Mutating a minibinder against ribonuclease VapC

A helix-borne tryptophan stood out at this site on ribonuclease VapC from Alphaproteobacteria, near a short strand and several arginines. Structures and binding outcomes alike came from computation, and nothing was measured.

Target sequence: MILLDTHAILWLDAGIELSADARERIEQERSAGGILVSTVSAWEIGTLVRKGRIRLDLEASAWMQRFLASAGLRCLPLSLDAALGASNLPEPLHNDPADRMLIATARELGVPLMTRDRLIHEYAATSGAIRVHAC

Starting 70-residue minibinder: QEVIVEKDYEGLRLFMRRDEPDGRLEYTFAIQDLDDEDLLLILRVHPADDEEAKALFDALVEEFIEARDQ

Co-folded model of the target and the binder:
């Protein structure tokens, strides 16, 4: 199983930016129903659309529902433990709440987080709190 | 299932793909700012052909650049 960060979701839908290795890993997980998506990313996408940072062909809720209808995806609500755990992650880690909640979710589930974020990759390497997969 | 545009232009990555899901013509447009990953456009649209799609895409690229530069 693998958890997608918010940009990986957007790039997967558009068919852009993802490396060959990331696409291969996603297709492996798709056949096993192992692509995880957090409601944190739904909130993040909705927020970015509202702020005019991201433009989509549908309102964010309809867009997310269409995306989640793809095979092999599972949408997970943010758990109480991950929400509280995001404030207590091993330090140092930057202060972005969405990143913290996604990291805490990946840690709780024991799954890698697919991300291109350089700071999250360095965090995983130095802290060992989570595994990451480049995209 | 054919990439029509894939190039960098004015600090943006431009992408257009033509698909025929269920036999209907569909274009995916994407514009990604290379300096700000949160600045992104992804649209699925249904122009009649590649010529109409390119004209619409070019207009959206101009609009995107104008909005960014304000």
């Amino acid at each position: 199983m693998i958890l997608l960060d918010t940009h990986a979701i957007l790039w997967l839908d558009a068919g852009i930016e993802l490396s060959a290795d990331a696409r291969e890993r996603i297709e492996q997980e798709r056949s096993a129903g192992g692509i995880l998506v957090s409601t944190v990313s739904a909130w993040e996408i909705g927020t970015l659309v509202r702020k005019g940072r991201i433009r989509l062909d549908l309102e964010a809720s309809a867009w997310m529902q269409r995306f989640l209808a793809s095979a092999g995806l599972r949408c997970l609500p943010l758990s109480l433990d991950a929400a509280l755990g995001a404030s207590n992650l091993p330090e140092p880690l930057h202060n972005d709440p969405a990143d913290r909640m996604l990291i805490a979710t990946a840690r709780e589930l024991g799954v890698p987080l697919m991300t291109r974020d350089r700071l999250i990759h360095e965090y995983a390497a130095t802290s060992g709190a989570i595994r990451v997969h480049a995209c | 299932q054919e990439v029509i545009v894939e190039k960098d232009y004015e600090g943006l990555r431009l992408f257009m793909r033509r698909d025929e899901p269920d036999g209907r013509l569909e274009y995916t447009f994407a514009i990604q700012d290379l300096d700000d990953e949160d600045l992104l456009l992804i649209l699925r649209v249904h122009p009649a052909d590649d010529e109409e799609a390119k004209a619409l895409f070019d207009a959206l690229v101009e609009e995107f650049i104008e909005a960014r530069d304000q």

In the starting model, binder Leu40 and Ile42 paired backbone to backbone with target Arg53, Arg55 and Asp57, while the preceding binder loop reached target His7 and Trp11. Each round mutated the reference, meaning the best binder so far.

Round 1. Asp38 to Val was paired with Leu39 to Glu. In the binder loop, Asp38 had hydrogen-bonded to target His7 and touched target Leu48, while Leu39 lay against target Arg53. Our model estimated that the pair greatly diminished binding. No reliable pose emerged, though valine's inability to keep that hydrogen bond may have contributed.

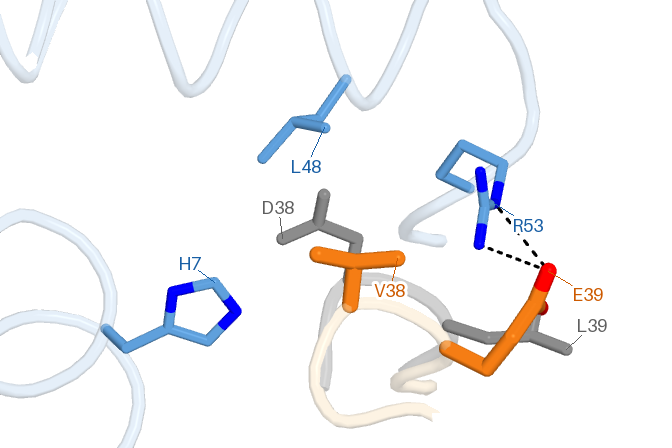
Asp38 to Val and Leu39 to Glu near target His7, Leu48 and Arg53, with old side chains gray, new ones orange and target residues blue. Each close-up shows one of several predicted models, with close polar atoms joined by dashes; the text goes by what most predictions agree on, which may be fewer bonds.

Round 2. Gln32 to Asn shortened a strand residue hydrogen-bonded to target Trp11, and Leu40 to Glu replaced one resting on target Leu10. With these adopted, the target was expected to be held far more weakly. The complex could not be modelled confidently; burying a charge against leucine was plausibly costly.

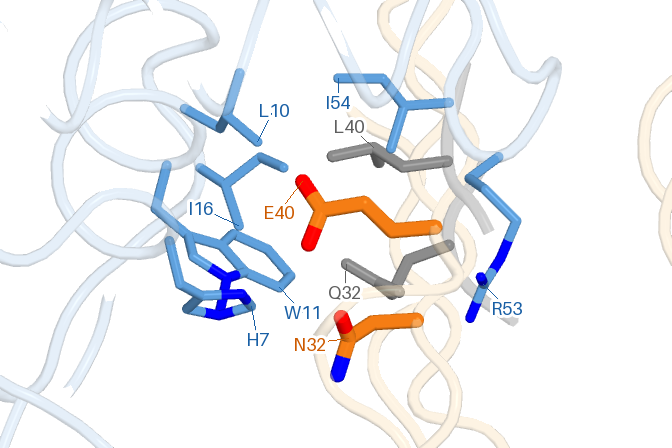
Leu40 to Glu and Gln32 to Asn near target Leu10, Trp11 and Ile54.

Round 3. The mutations were Glu6 to Asp, Phe15 to Ala, Glu37 to Pro and Leu40 to Met. Glu6 had no lasting target contact; Phe15 had covered target Ile16, Glu37 target His7 and Trp11, and Leu40 target Leu10. Following these changes, the modelled complex showed severely impaired binding and no dependable pose. Removing the phenylalanine ring may have uncovered Ile16, but no mutation was isolated.

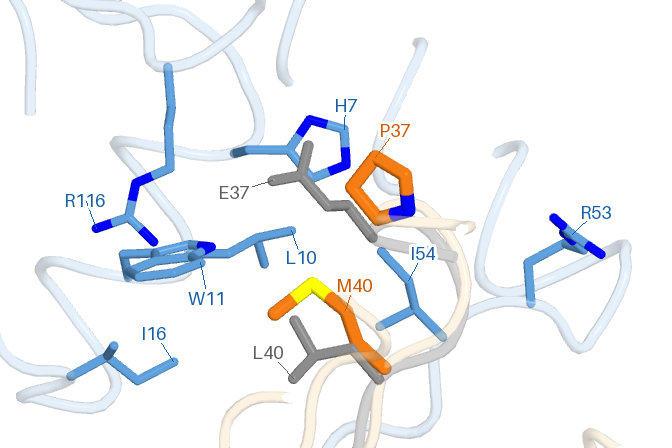
Leu40 to Met and Glu37 to Pro near target His7, Leu10 and Trp11.

Round 4. Leu60 to Phe and Glu63 to Pro altered the binder helix, where Leu60 had grazed target Arg55 and Glu63 had formed a salt bridge with it. The computed call on binding was strongly unfavorable. Docking was uncertain, perhaps because proline both removed the charge and strained the helix.

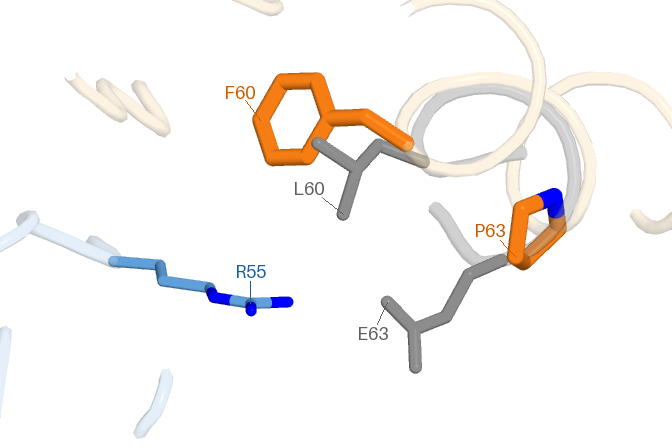
Glu63 to Pro and Leu60 to Phe beside target Arg55, overlaid on the earlier pose.

Round 5. Asp38 to Glu lengthened the acid contacting target His7 and Leu48, while Glu63 to Met neutralized the partner of target Arg55. Predicted affinity fell steeply, leaving no trustworthy pose. Methionine suits helices, so the lost salt bridge or the longer loop acid seemed likelier causes than helix strain.

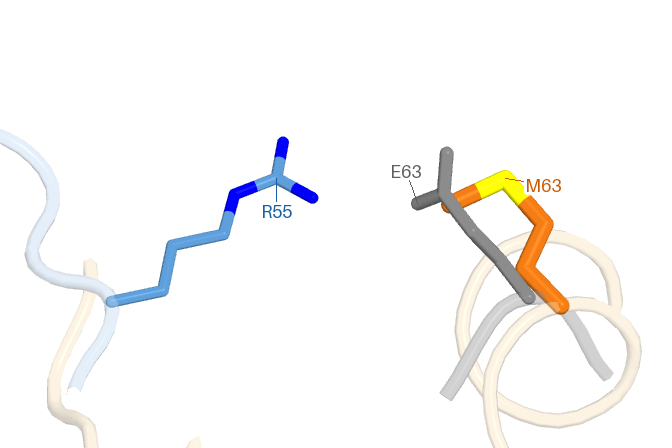
Glu63 to Met beside target Arg55, overlaid on the earlier pose.

Round 6. Arg17 to Ile, Gln32 to Met, Leu34 to Arg and Glu37 to Pro came together. Arg17 had hydrogen-bonded to the backbone of target Ala14, Gln32 to target Trp11, and Glu37 through its backbone to target His7; Leu34 had no steady partner. Predicted binding afterward: improved, making this the reference. Ile17 met target Gly15, Met32 lay on target Trp11 and Glu17, Pro37 touched His7, and Arg34 stayed free. Binder Phe15 also reached Glu17, and binder Thr28 reached Ala14. Nonpolar packing may have outweighed the lost hydrogen bonds, and proline at 37 was evidently tolerable.

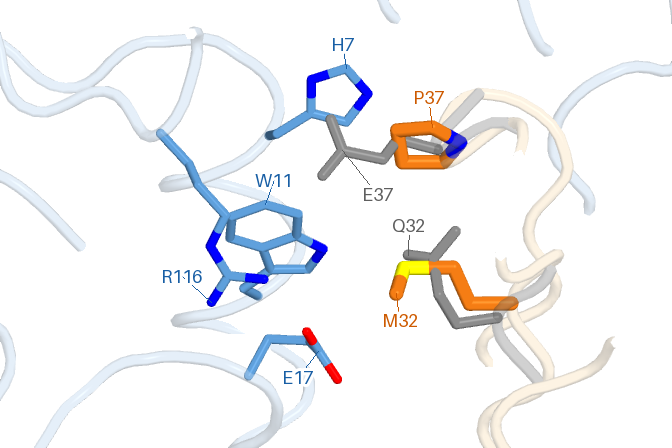
Glu37 to Pro and Gln32 to Met near target His7, Trp11 and Glu17.

Round 7. Ala30 to Thr and Leu40 to Met changed strand residues that had touched target Ile16 and Leu10, respectively. Our model estimated that they boosted binding, and both joined the reference. Thr30 stayed on Ile16, while Met40 kept Leu10 and the backbone pairing and added target Ile54. Its flexible chain perhaps fitted that hydrophobic patch better, although Thr30 could share the credit. Meanwhile, binder Met32 left target Trp11 and binder Phe15 left target Glu17.

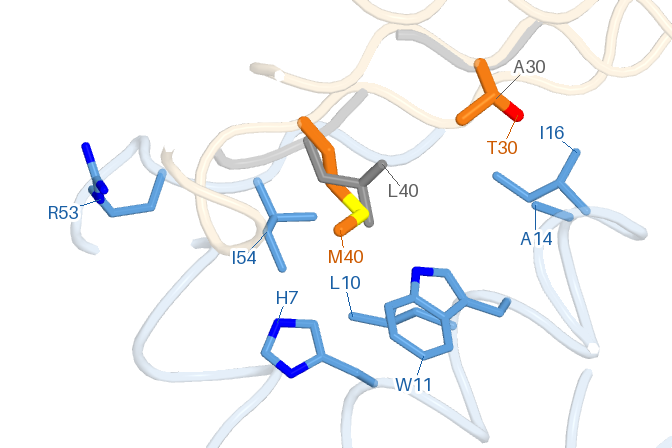
Leu40 to Met and Ala30 to Thr near target Leu10, Ile16 and Ile54.

Round 8. Met32 to Arg replaced a side chain lying across target Ile16 and Glu17, and Leu60 to Ser shrank one brushing target Arg55. Were these adopted, the model said, the target would be held more weakly. Arg32 formed a salt bridge with Glu17 but sat near target Arg116, and Ser60 made no steady contact. Charge repulsion and lost packing may have outweighed the new bridge.

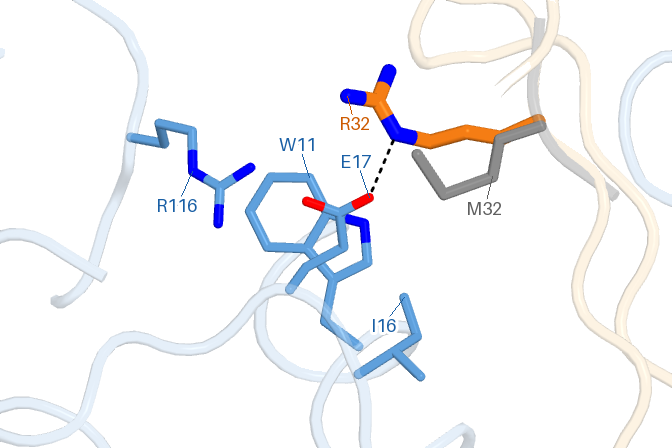
Met32 to Arg near target Ile16, Glu17 and Arg116.

Round 9. Asp36 to Asn neutralized the loop's salt bridge to target Arg53, and Met40 to Arg put a charge where methionine had met target Leu10 and Ile54. The complex showed badly impaired binding in the prediction, with no credible pose. Like glutamate earlier, arginine probably suited that nonpolar patch poorly.

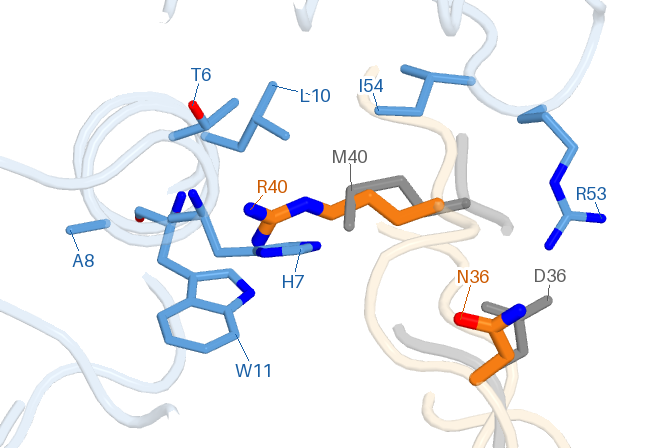
Met40 to Arg and Asp36 to Asn near target Leu10, Arg53 and Ile54, overlaid on the earlier pose.

Round 10. Asp38 to Tyr replaced the hydrogen-bond partner of target His7, and Leu41 to Glu changed a strand residue lying along target Arg55. Evaluated for binding, the pair drew an unfavorable prediction. Tyr38 leaned on His7 and target Leu48 without the hydrogen bond, while Glu41 kept its packing and added a salt bridge to Arg55. That bridge possibly could not repay the lost bond.

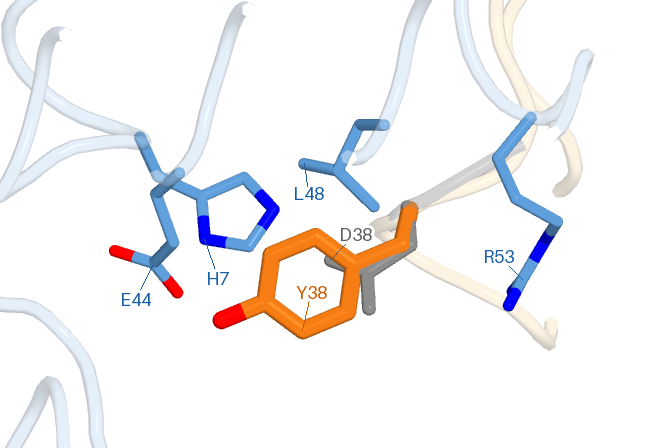
Asp38 to Tyr near target His7, Leu48 and Arg53.

Round 11. Arg13 to Gln, Asp38 to Asn, Arg44 to Phe and Glu63 to Pro each removed a charge. The old residues had engaged target Glu17, His7, Asp13 and Arg55, respectively. With these mutations, computed affinity dropped sharply. No convincing pose remained, and the loss of several salt bridges was a reasonable suspect.

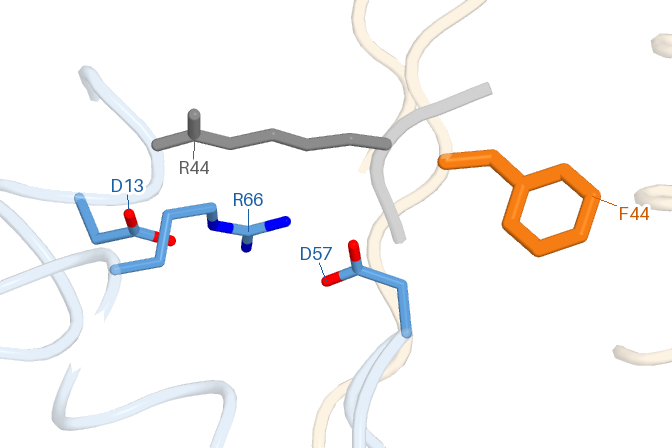
Arg44 to Phe near target Asp13, Asp57 and Arg66, overlaid on the earlier pose.

Round 12. This combined Arg13 to His, Pro37 to His, Met40 to His and Leu41 to Asp. Arg13 had paired with target Glu17, Pro37 had skimmed target His7, Met40 had covered target Leu10 and Ile54, and Leu41 had flanked target Arg55. Predicted binding: much reduced. The binder could not be placed reliably, perhaps because the polar replacements undermined the pairing strand; aspartate is a poor strand former.

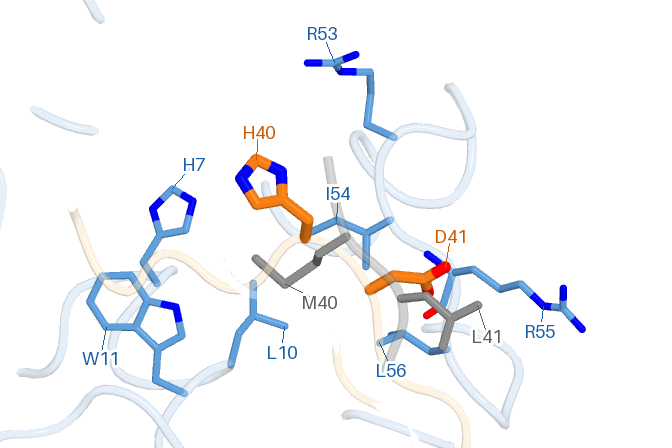
Met40 to His and Leu41 to Asp near target Leu10, Ile54 and Arg55, overlaid on the earlier pose.

Round 13. Thr30 to Gly removed a side chain touching target Ile16, and Leu39 to Arg replaced one resting on target Arg53. Our model estimated that this diminished binding. Gly30 lost steady contact and Arg39 only grazed Arg53. Binder Ile17 shifted from target Gly15 to Ile16, and binder Ile42 lost target Leu56. Glycine may have loosened the sheet, and the arginines may have repelled each other.

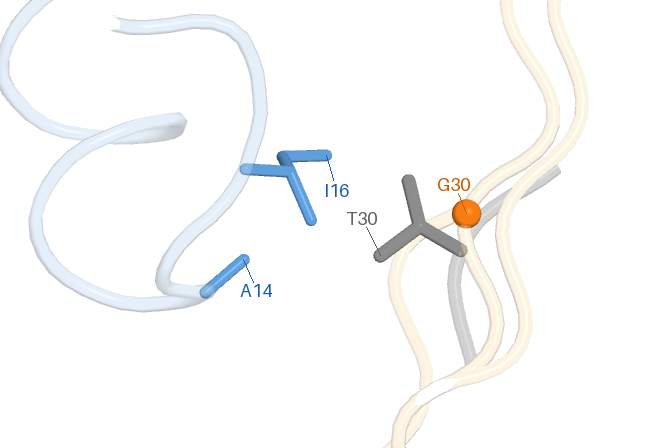
Thr30 to Gly near target Ala14 and Ile16.

Round 14. The mutations were Asp36 to Pro, Leu43 to Gln, Arg44 to Trp and Leu60 to Asn. Asp36 and Arg44 had formed salt bridges with target Arg53 and Asp13, Leu43 had lain along target Arg55, Leu56 and Asp57, and Leu60 had brushed Arg55. The target was predicted to be held much more weakly. Without a dependable pose, lost charge pairing and poorer strand packing remained only guesses.

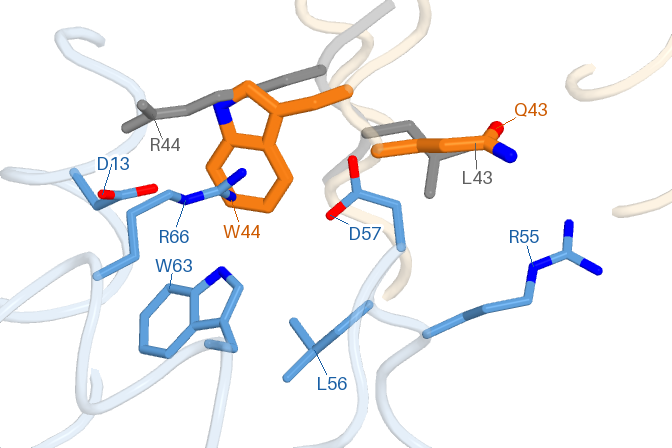
Arg44 to Trp and Leu43 to Gln near target Asp13, Leu56, Asp57 and Arg66.

Round 15. Arg13 to Gly, Asp36 to Glu, Arg44 to Tyr and Glu63 to Pro altered the salt-bridge partners of target Glu17, Arg53, Asp13 and Arg55, respectively. Following this, modelled binding was heavily impaired and the pose unresolved. Only Glu36 kept its charge, and glycine in a strand or proline in a helix could also have destabilized the binder.

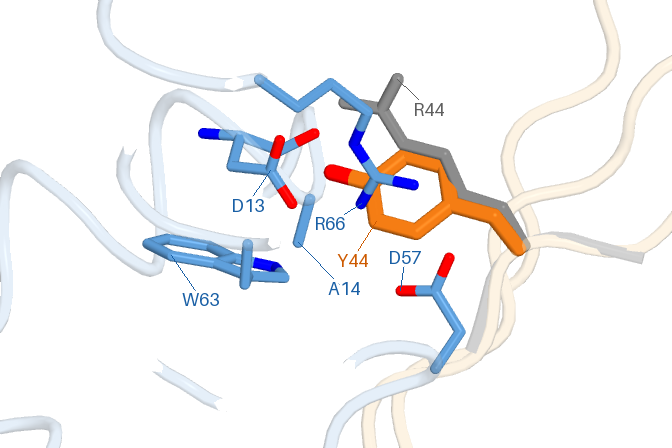
Arg44 to Tyr near target Asp13, Asp57 and Arg66, overlaid on the earlier pose.

Round 16. Leu14 to Val, Phe15 to Val, Ile17 to Arg and Met40 to Ile all fell in strands. Leu14 had no regular target contact; Phe15 had touched target Ile16, Ile17 target Gly15, and Met40 target Leu10 and Ile54. The computed verdict on binding was strongly unfavorable. Val15 still met Ile16, and Arg17 hydrogen-bonded to the backbone of target Asp13 and Ala14. Ile40 kept the pairing and Ile54 but lost Leu10, which leucine and methionine had both reached. Thinner packing may have mattered, but the contacts hardly explained so large a drop.

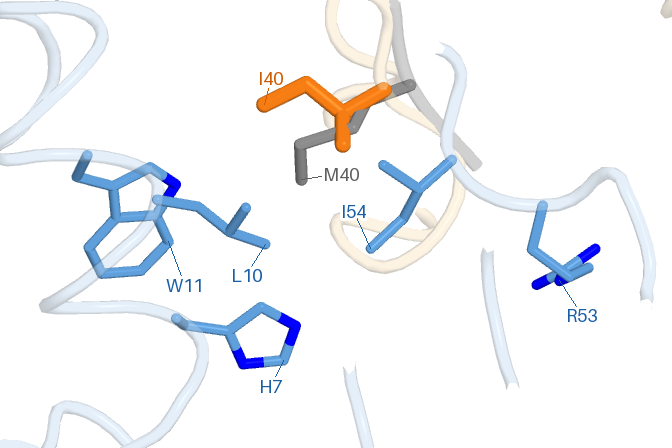
Met40 to Ile near target Leu10, Arg53 and Ile54.

Round 17. Ile17 to Thr, Met32 to Tyr, Pro37 to Gln and Ile42 to Trp were combined. Ile17 had met target Gly15, Met32 target Ile16 and Glu17, and Pro37, faintly, target His7. Ile42 had nestled against target Leu10, Ala14 and Leu56. Predicted affinity plunged, and no reliable pose was found. Tryptophan at 42 may have been too bulky to let the strands pair.

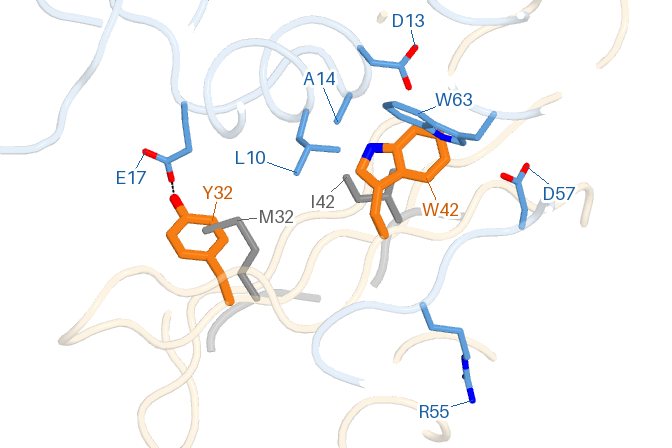
Ile42 to Trp and Met32 to Tyr near target Leu10, Ala14, Glu17 and Arg55.

The best design came from round 7 and carried Ile17, Thr30, Met32, Arg34, Pro37 and Met40. It was predicted to bind better than the start, with a confidently modelled interface.

Final sequence: QEVIVEKDYEGLRLFMIRDEPDGRLEYTFTIMDRDDPDLMLILRVHPADDEEAKALFDALVEEFIEARDQ

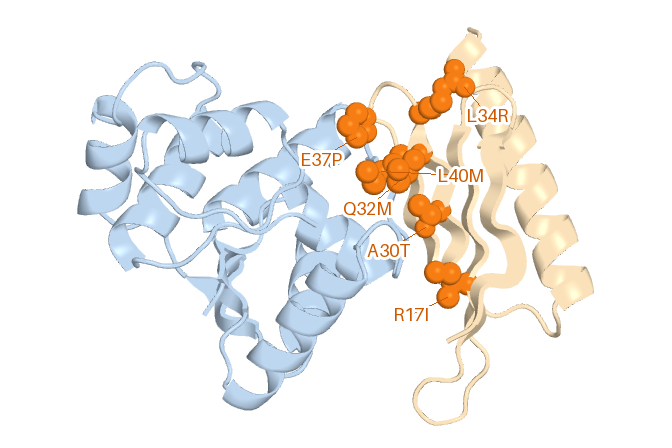
The final complex, with the target pale blue, the binder pale orange and side chains differing from the start as orange spheres.

Since mutations always came in groups, advice on single positions is inference. The predictions favored a binder strand paired with the backbone of target Arg53, Arg55 and Asp57, with nonpolar side chains at binder positions 40 to 43. Met40 and Ile42 covered target Leu10 and its neighbors, while binder Phe15, Ile17, Thr28, Thr30 and Met32 covered the stretch from target Ala14 to Glu17.

Around that core, the predictions favored keeping binder Asp36 and Glu63 opposite target Arg53 and Arg55, binder Arg13 and Arg44 opposite target Glu17 and Asp13, and binder Asp38 hydrogen-bonded to target His7. They disfavored variants with charge at binder position 40, aromatics at 42 or 44, glycine in the sheet, proline in the helix, or extra arginines near the target's own.